Interviewer: The target is a DNA alkylation repair protein from Bacillota, with this sequence: MTCNEIISQLQAMSSEKHKANVIKLGIPEENSIGVSTTEIRALAKKIEKSQDLAYELWQSGYHEARLLAVLLFDKKKTTLEEVDTLMSDVVSWDLCDHLCKNLIVKMKDFDQLITLWITSQHTYKNGALLR

The starting antibody Fv is: VH: QVQLQQSDAELVKPGASVKISCKASGYTFTFYNIHWVKQKPEQGLEWIGYIYPSNGNTKYNEKFKGKATLTADKSSSTAYMQLNSLTSEDSAVYFCKMSYGRYWGQGTTLTVSS VL: DIVMTQSQKFMSTSLGNRVSVTCKASQNVLNAVAWFQQKPGQSPKTLIYSADTRHSGVPDRFTGSGSGTDFTLTINNVQSEDLAEYFCQQTLYYPYTFGGGTKLEIK

In silico complex, binder last:
């Protein structure tokens, strides 16, 4: 599946209830689709993991596309620099938690990220240490 | 086919500025950081910094703050490094590389000569 | 700044031999080390990242090992095209520093 096809499917899954929830997280309306995490996980199971596809989804700017992207990164191919860069883009605590639980803790380089982020002044990099 | 094509060699006078380009093709430019590296003959490699083209965020080696400025133009898939207040110590070959560690530009030779 | 030390500036070997290029970090860099090959007159290219992970298209005879402060690039069955300079780099702490390089000659 292409990024555009996936975004179209996410948009077709939209509900006003879930969109309101995303907006309450502080996500601008233009970056909010309104898809539950349950539906996002179900869609992820139909998609083969791919670094390129994950980056396309992440950089679309849609909150739900970023949640999906986290599930599509291959933990064996994802470097410490890449994760540090992704966390720099995070603007909500639910996405921070999601990235930590579904990718970061599964990486062999987890302890290295702790070392790097202990001294960071970035809110979400510091907050990830409490997870 | 991934390619990082750098601008041509430069011969400049001390005190001038130069802007070296690095045009990406064969992959999506915004996905990966673009790193810049200096190589002087007989002195090895020095990391200058990187830029994340998606949002323009940069990180610099403190040695090069004030000397180098990194920018990126998403519409042309091109990263730039401007070097200011040039001296003979800036004469080197400069490389760009993707953060996904495999691909390097061909290098741009800068010669600063009085 | 973290100093990456390649104690052997020059190495000489024969075709088919095994050679090990070493790199020592001035402090613990975990496994955040990359290895590069630069042939004469060419730009560098990446061989290894994350200490032991081979770049796609890199021959199996190149292997990386080590963690913490001591890292090794091993070249098995050395070929004539392996005539190059080899550099390590740590990628954990800014600035990302390189080793001084090791030039491999083939007799």
């Amino acid at each position: 599946m292409t990024c555009n096809e996936i975004i179209s499917q996410l948009q077709a899954m939209s509900s006003e209830k879930h969109k309101a929830n995303v907006i309450k997280l502080g996500i601008p309306e233009e970056n909010s689709i309104g898809v539950s995490t349950t539906e996002i996980r179900a869609l992820a199971k139909k998609i083969e993991k791919s670094q390129d596809l994950a980056y396309e989804l992440w950089q679309s700017g849609y909150h739900e596309a970023r949640l999906l992207a986290v599930l599509l990164f291959d933990k064996k191919k994802t470097t410490l620099e890449e994760v540090d860069t992704l966390m720099s883009d995070v603007v909500s605590w639910d996405l921070c938690d999601h990235l930590c639980k579904n990718l970061i803790v599964k990486m062999k380089d987890f302890d290295q990220l702790i070392t790097l982020w202990i001294t960071s002044q970035h809110t979400y990099k510091n907050g990830a240490l409490l997870r | 086919q991934v390619q990082l094509q750098q601008s041509d060699a430069e011969l400049v006078k001390p005190g001038a500025s130069v802007k070296i380009s690095c045009k990406a093709s064969g992959y999506t430019f915004t996905f990966y950081n673009i790193h810049w590296v200096k190589q002087k003959p007989e002195q090895g490699l020095e990391w200058i910094g990187y830029i994340y083209p998606s949002n323009g965020n940069t990180k610099y080696n403190e040695k090069f703050k004030g000397k180098a400025t990194l920018t990126a133009d998403k519409s042309s898939s091109t990263a730039y490094m401007q070097l200011n207040s040039l001296t003979s110590e800036d004469s080197a070959v400069y490389f760009c590389k993707m953060s996904y560690g495999r691909y390097w530009g061909q290098g741009t030779t800068l010669t600063v000569s009085s | 700044d973290i100093v990456m030390t390649q104690s052997q500036k020059f190495m000489s070997t024969s075709l088919g031999n095994r050679v090990s290029v070493t790199c020592k970090a001035s402090q613990n860099v975990l496994n955040a080390v990359a290895w590069f090959q630069q042939k004469p007159g060419q730009s560098p290219k990446t061989l290894i990242y994350s200490a032991d992970t081979r770049h796609s298209g890199v021959p199996d005879r190149f292997t990386g090992s080590g963690s913490g402060t001591d890292f090794t690039l091993t070249i098995n069955n050395v070929q004539s095209e392996d005539l190059a300079e080899y550099f390590c780099q740590q990628t954990l702490y800014y600035p990302y520093t390189f080793g001084g390089g090791t030039k491999l000659e083939i007799k």

Designer: Every structure and effect here comes from computer prediction, with nothing measured in a lab.

Interviewer: Numbering sequentially along the binder's heavy chain (HC) and light chain (LC), the first trial is HC F31M+Y32F. What happens?

Designer: The pair is predicted to be harmful. HC F31 originally lies against target D52, Y55, E56 and Q59, and HC Y32 against target Y55. The mutations remove a ring and a hydroxyl, and either loss could matter, but the variant has no reliable placement on the target. The starting design remains the template, meaning the best design so far.

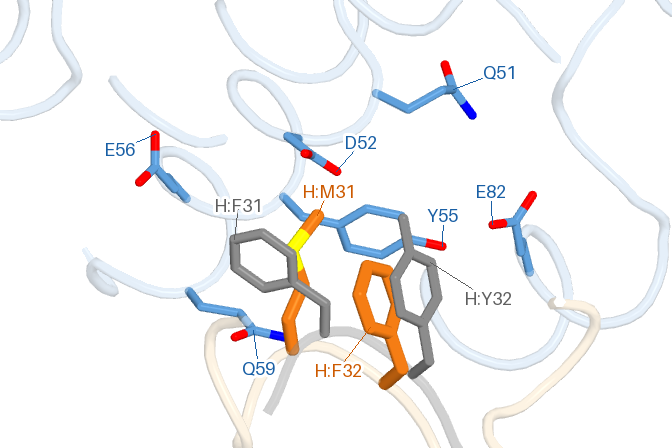
HC F31M+Y32F is overlaid on the template's pose, with old side chains gray, new ones orange, and target residues including D52, Y55 and Q59 blue. Only one of the repeated predictions is pictured each time, with dashes for its possible hydrogen bonds; a bond that most other predictions lack is treated as absent in the text.

Interviewer: What about HC Y52R?

Designer: It is predicted to be harmful. The tyrosine hydrogen-bonds to target Q59 and rests on target T85. Arginine's contacts are uncertain, but a flexible, charged chain may be a poor substitute for that rigid ring with its polar tip.

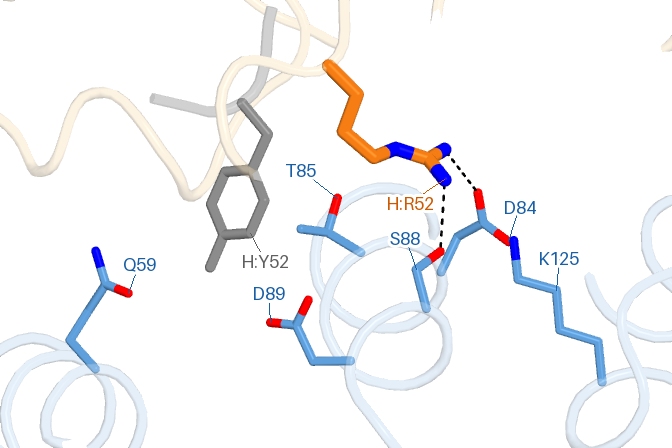
HC Y52R is shown with target Q59, T85 and D89.

Interviewer: And HC S99K + LC L30F?

Designer: The prediction is that they are harmful together. HC S99 only grazes target E81, while LC L30 leans on target Q112. Lysine near a glutamate sounds attractive, but no dependable structure emerges to support a salt bridge or show which mutation is responsible.

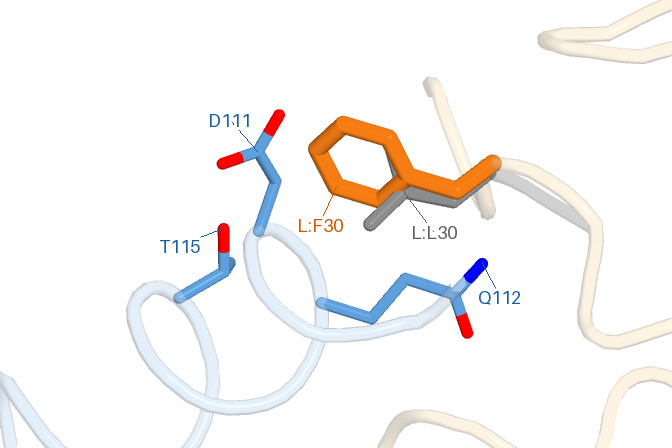
LC L30F is overlaid on the template's pose beside target D111, Q112 and T115.

Interviewer: How does HC Y32F + LC Y49Q fare?

Designer: This combination is predicted to be harmful. HC Y32 touches target Y55, and phenylalanine keeps its ring. LC Y49, in the framework, has no lasting target contact. With the variant's position unresolved, the contacts don't explain the loss.

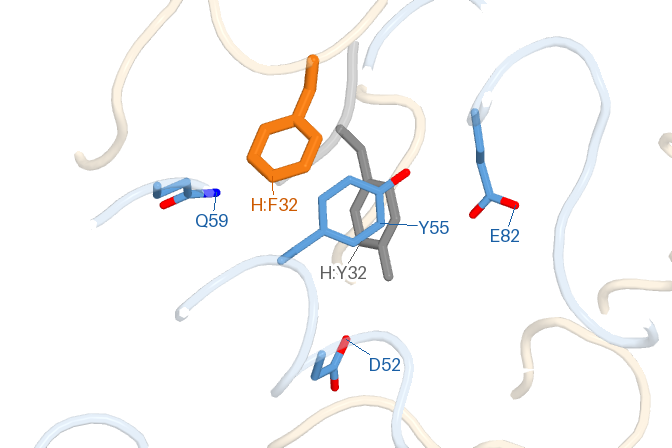
HC Y32F appears with target D52, Y55, Q59 and E82.

Interviewer: What comes of HC S54K + LC N31Y+Y94K?

Designer: A harmful effect is predicted. In the template, HC S54 meets target Q59, LC N31 hydrogen-bonds to target D109 and Q112, and LC Y94 brushes target D84. The new contacts are unclear. Replacing the small amide may cost its bonds, though that mutation isn't isolated.

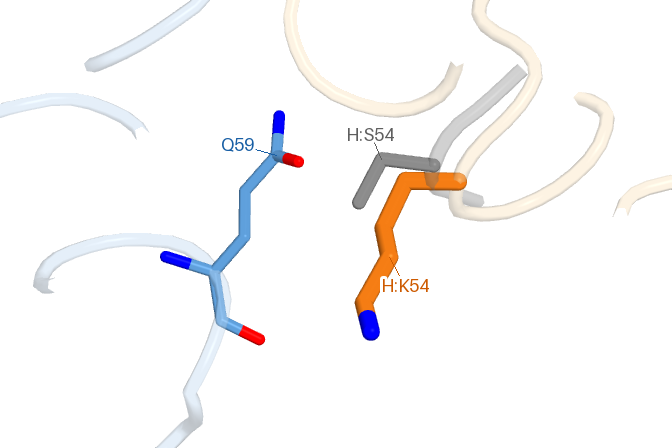
HC S54K is overlaid on the template's pose near target Q59.

Interviewer: What does HC Y52F + LC L92F do?

Designer: It is predicted to be harmful. HC F52 lacks the hydroxyl that can bond to target Q59, and LC F92 adds bulk where leucine sits against target Q112. Either could contribute, but the modelled complex is too uncertain to tell.

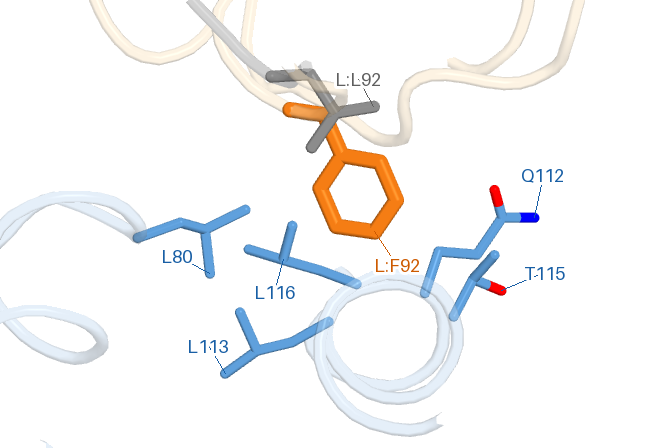
LC L92F is drawn with target L80, Q112 and L116.

Interviewer: And HC F31L + LC L30F?

Designer: These swaps are predicted to be harmful. Both stay hydrophobic but change shape, the first against the target patch around Y55, the second against target Q112. No trustworthy arrangement results, which suggests that hydrophobicity alone is not enough at one or both sites.

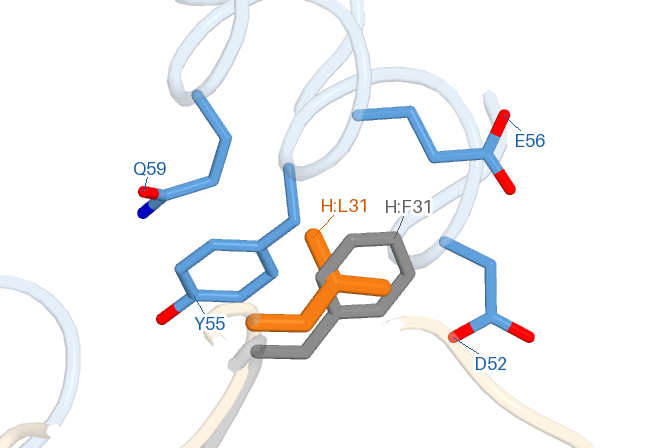
HC F31L is shown beside target D52, Y55, E56 and Q59.

Interviewer: How about HC F31G+Y50N?

Designer: That comes out as harmful in the prediction. Glycine leaves no side chain to cover the target's Y55 patch, and HC N50 replaces a ring lightly touching target E81 and D84. Lost packing is plausible, although the new contacts can't be established.

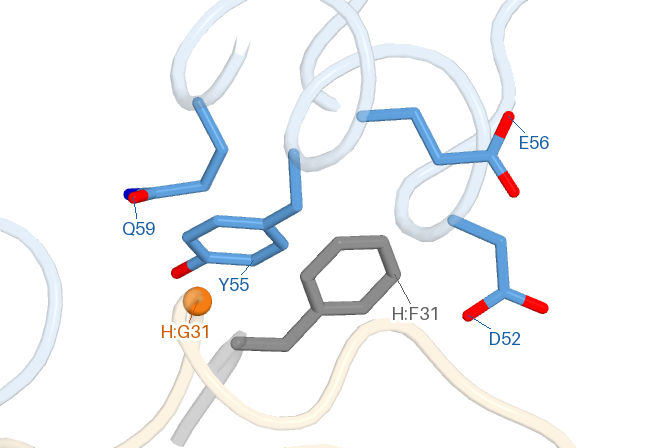
HC F31G appears with target D52, Y55, E56 and Q59.

Interviewer: What happens with HC S54D?

Designer: It is predicted to be strongly helpful, and the variant becomes the template. Aspartate rests against target Q59 just as serine does, and it comes close to target D89, where like charges would ordinarily repel. The gain belongs to this mutation alone, yet the contacts don't account for it.

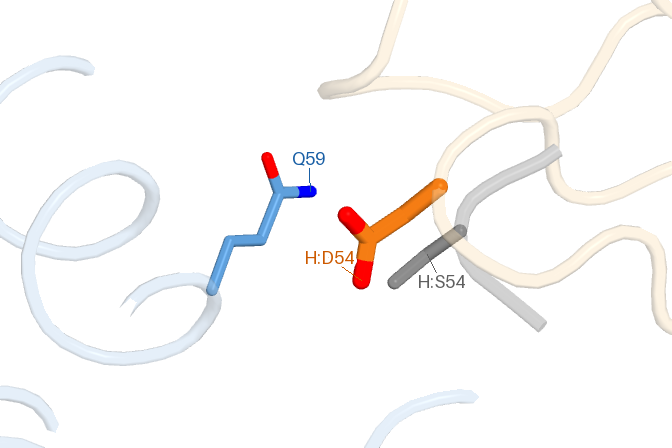
HC S54D is shown next to target Q59.

Interviewer: And HC D54Y + LC Y93Q?

Designer: The pair is predicted to be helpful, so both enter the template. HC Y54 still lies against target Q59, adds hydrogen bonds to that residue's backbone and to target R66, and removes the negative charge near target D89. LC Y93 covers target T115 and L116, whereas glutamine only skims the latter. The new bonds may outweigh the lost packing, but the two effects can't be separated.

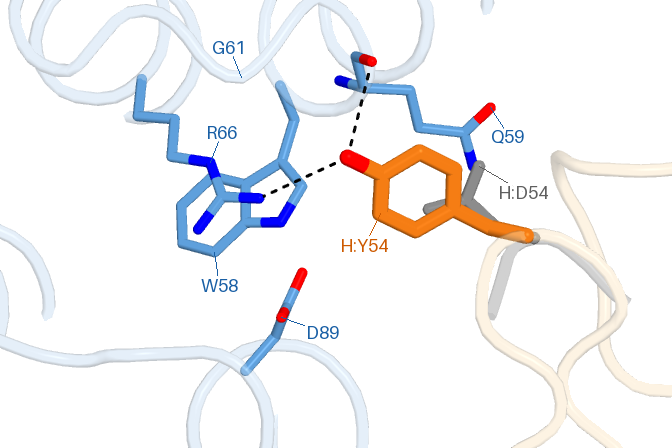
HC D54Y is drawn with target Q59, R66 and D89.

Interviewer: What about HC F31I+Y52D?

Designer: A strongly harmful effect is predicted. The mutations remove the ring on the target's Y55 patch and the ring engaging target Q59 and T85. The variant can't be placed reliably, though aspartate may also be unwelcome on so acidic a surface.

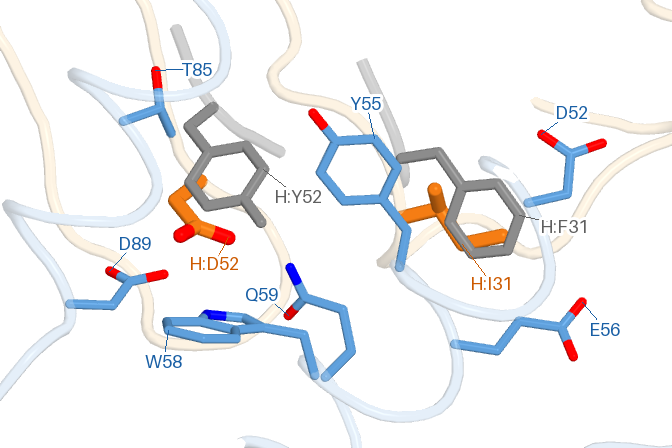
HC F31I+Y52D appears with target Y55, Q59, T85 and D89.

Interviewer: How does HC Y32G + LC L30R turn out?

Designer: It is predicted to be very harmful. In this template HC Y32 hydrogen-bonds to target D52 as well as touching target Y55, and glycine has no side chain for either job. LC R30 puts a charge where leucine meets target Q112. The resulting geometry is uncertain, so neither takes the blame alone.

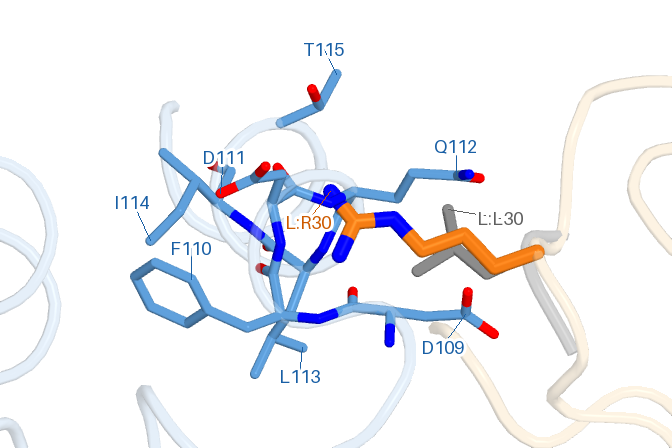
LC L30R is overlaid on the template's pose near target D109, D111 and Q112.

Interviewer: And HC F31I+Y52R+Y54R?

Designer: Together they are predicted to be strongly harmful, leaving the template unchanged. All three original rings contact target Q59, and HC Y54 also bonds to target R66, which an arginine there might repel. That remains an inference, since no clear binding mode emerges.

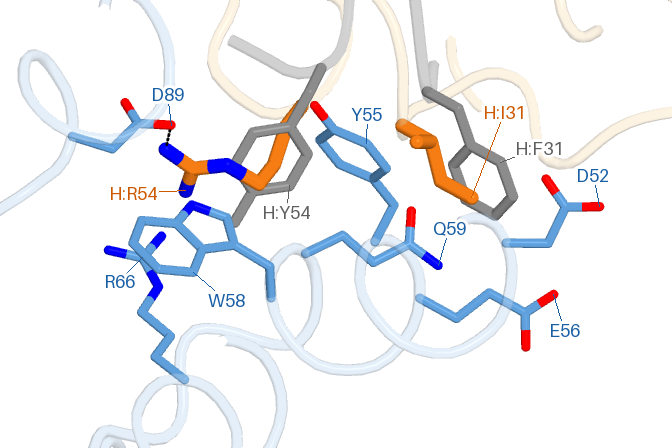
HC F31I+Y54R is shown with target Y55, Q59 and R66.

Interviewer: What does HC K59R + LC A32N do?

Designer: This pair is predicted to be helpful and is carried forward. HC K59 has no stable target contact, but arginine forms a salt bridge with target D84, perhaps thanks to its reach and broad charged tip. LC N32, like the alanine, only grazes target L80. Elsewhere, HC N57 gains a hydrogen bond to target S88, LC L30 meets target D109 and LC Y94 meets target H122, while LC N31 loses its bond to target D109. The salt bridge is therefore only one candidate explanation.

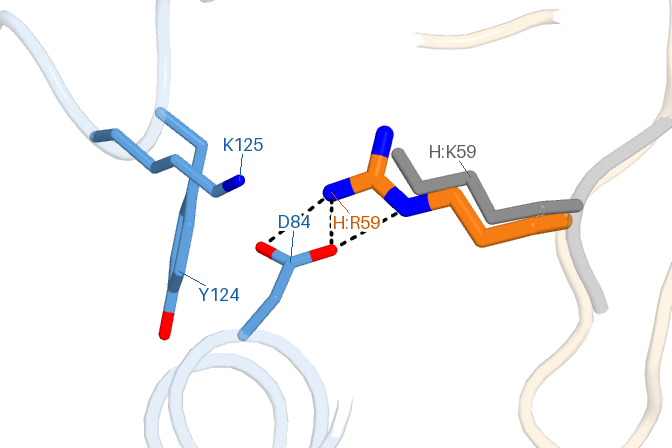
HC K59R is drawn with target D84, Y124 and K125.

Interviewer: What comes of HC F31R+Y54S + LC L92N?

Designer: The set is predicted to be helpful and gives a new template. HC R31 keeps phenylalanine's contact with target Y55 and forms salt bridges with target D52 and E82. Arginine may suit this spot by offering both packing and positive charge, unlike the other replacements tried there. HC S54 still touches target Q59 but gives up tyrosine's hydrogen bonds, and LC N92 lies against target Q112, where leucine in the previous template meets target L116.

The binder also shifts. HC Y52 gains a hydrogen bond to target D89, and HC N55 bonds to target S88 and D89, while HC Y32 leaves target D52 and Y55, and HC N57 loses its bond to target S88. No single mutation can claim the gain.

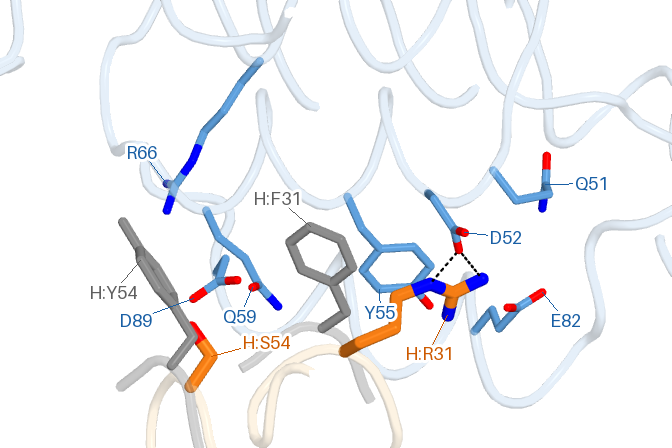
HC F31R+Y54S appears with target D52, Y55, Q59, R66 and E82.

Interviewer: Which design is best overall?

Designer: That one, which is predicted to be far better than the start. It carries HC F31R+K59R + LC A32N+L92N+Y93Q, with HC position 54 back at serine: VH: QVQLQQSDAELVKPGASVKISCKASGYTFTRYNIHWVKQKPEQGLEWIGYIYPSNGNTRYNEKFKGKATLTADKSSSTAYMQLNSLTSEDSAVYFCKMSYGRYWGQGTTLTVSS VL: DIVMTQSQKFMSTSLGNRVSVTCKASQNVLNNVAWFQQKPGQSPKTLIYSADTRHSGVPDRFTGSGSGTDFTLTINNVQSEDLAEYFCQQTNQYPYTFGGGTKLEIK

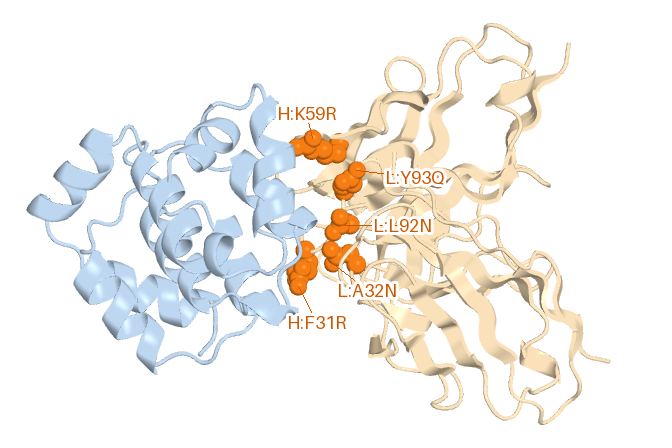
The whole final complex shows the target in pale blue and the binder in pale orange, with side chains that differ from the start as orange spheres.

Interviewer: So what does this target want from a binder?

Designer: The predictions favor well-placed positive charges and hydrogen-bonding groups along its acidic helices. Arginine suits HC 31, facing target D52 and E82, and HC 59, facing target D84. They favor keeping tyrosine at HC 52 for target Q59, T85 and D89. Around it, polar HC T30 bonds to target Q59, HC N33 and H35 to target E81, and HC N55 to target S88 and D89. The amides of LC N31 and N32 engage the target's K108–D109 loop, while LC Y94 and Y96 bond to target D84 and E81, respectively.

HC 54 is more permissive, with aspartate, tyrosine and serine each appearing in an improved design. Positive charge is no general remedy, as variants with it at HC 52, 54 or 99, or LC 30 or 94, all fare worse. The predictions also discourage swapping HC 31 to an aliphatic residue or glycine, and replacing HC Y32 or LC L30. Apart from HC Y52R, however, these warnings rest on combined mutations.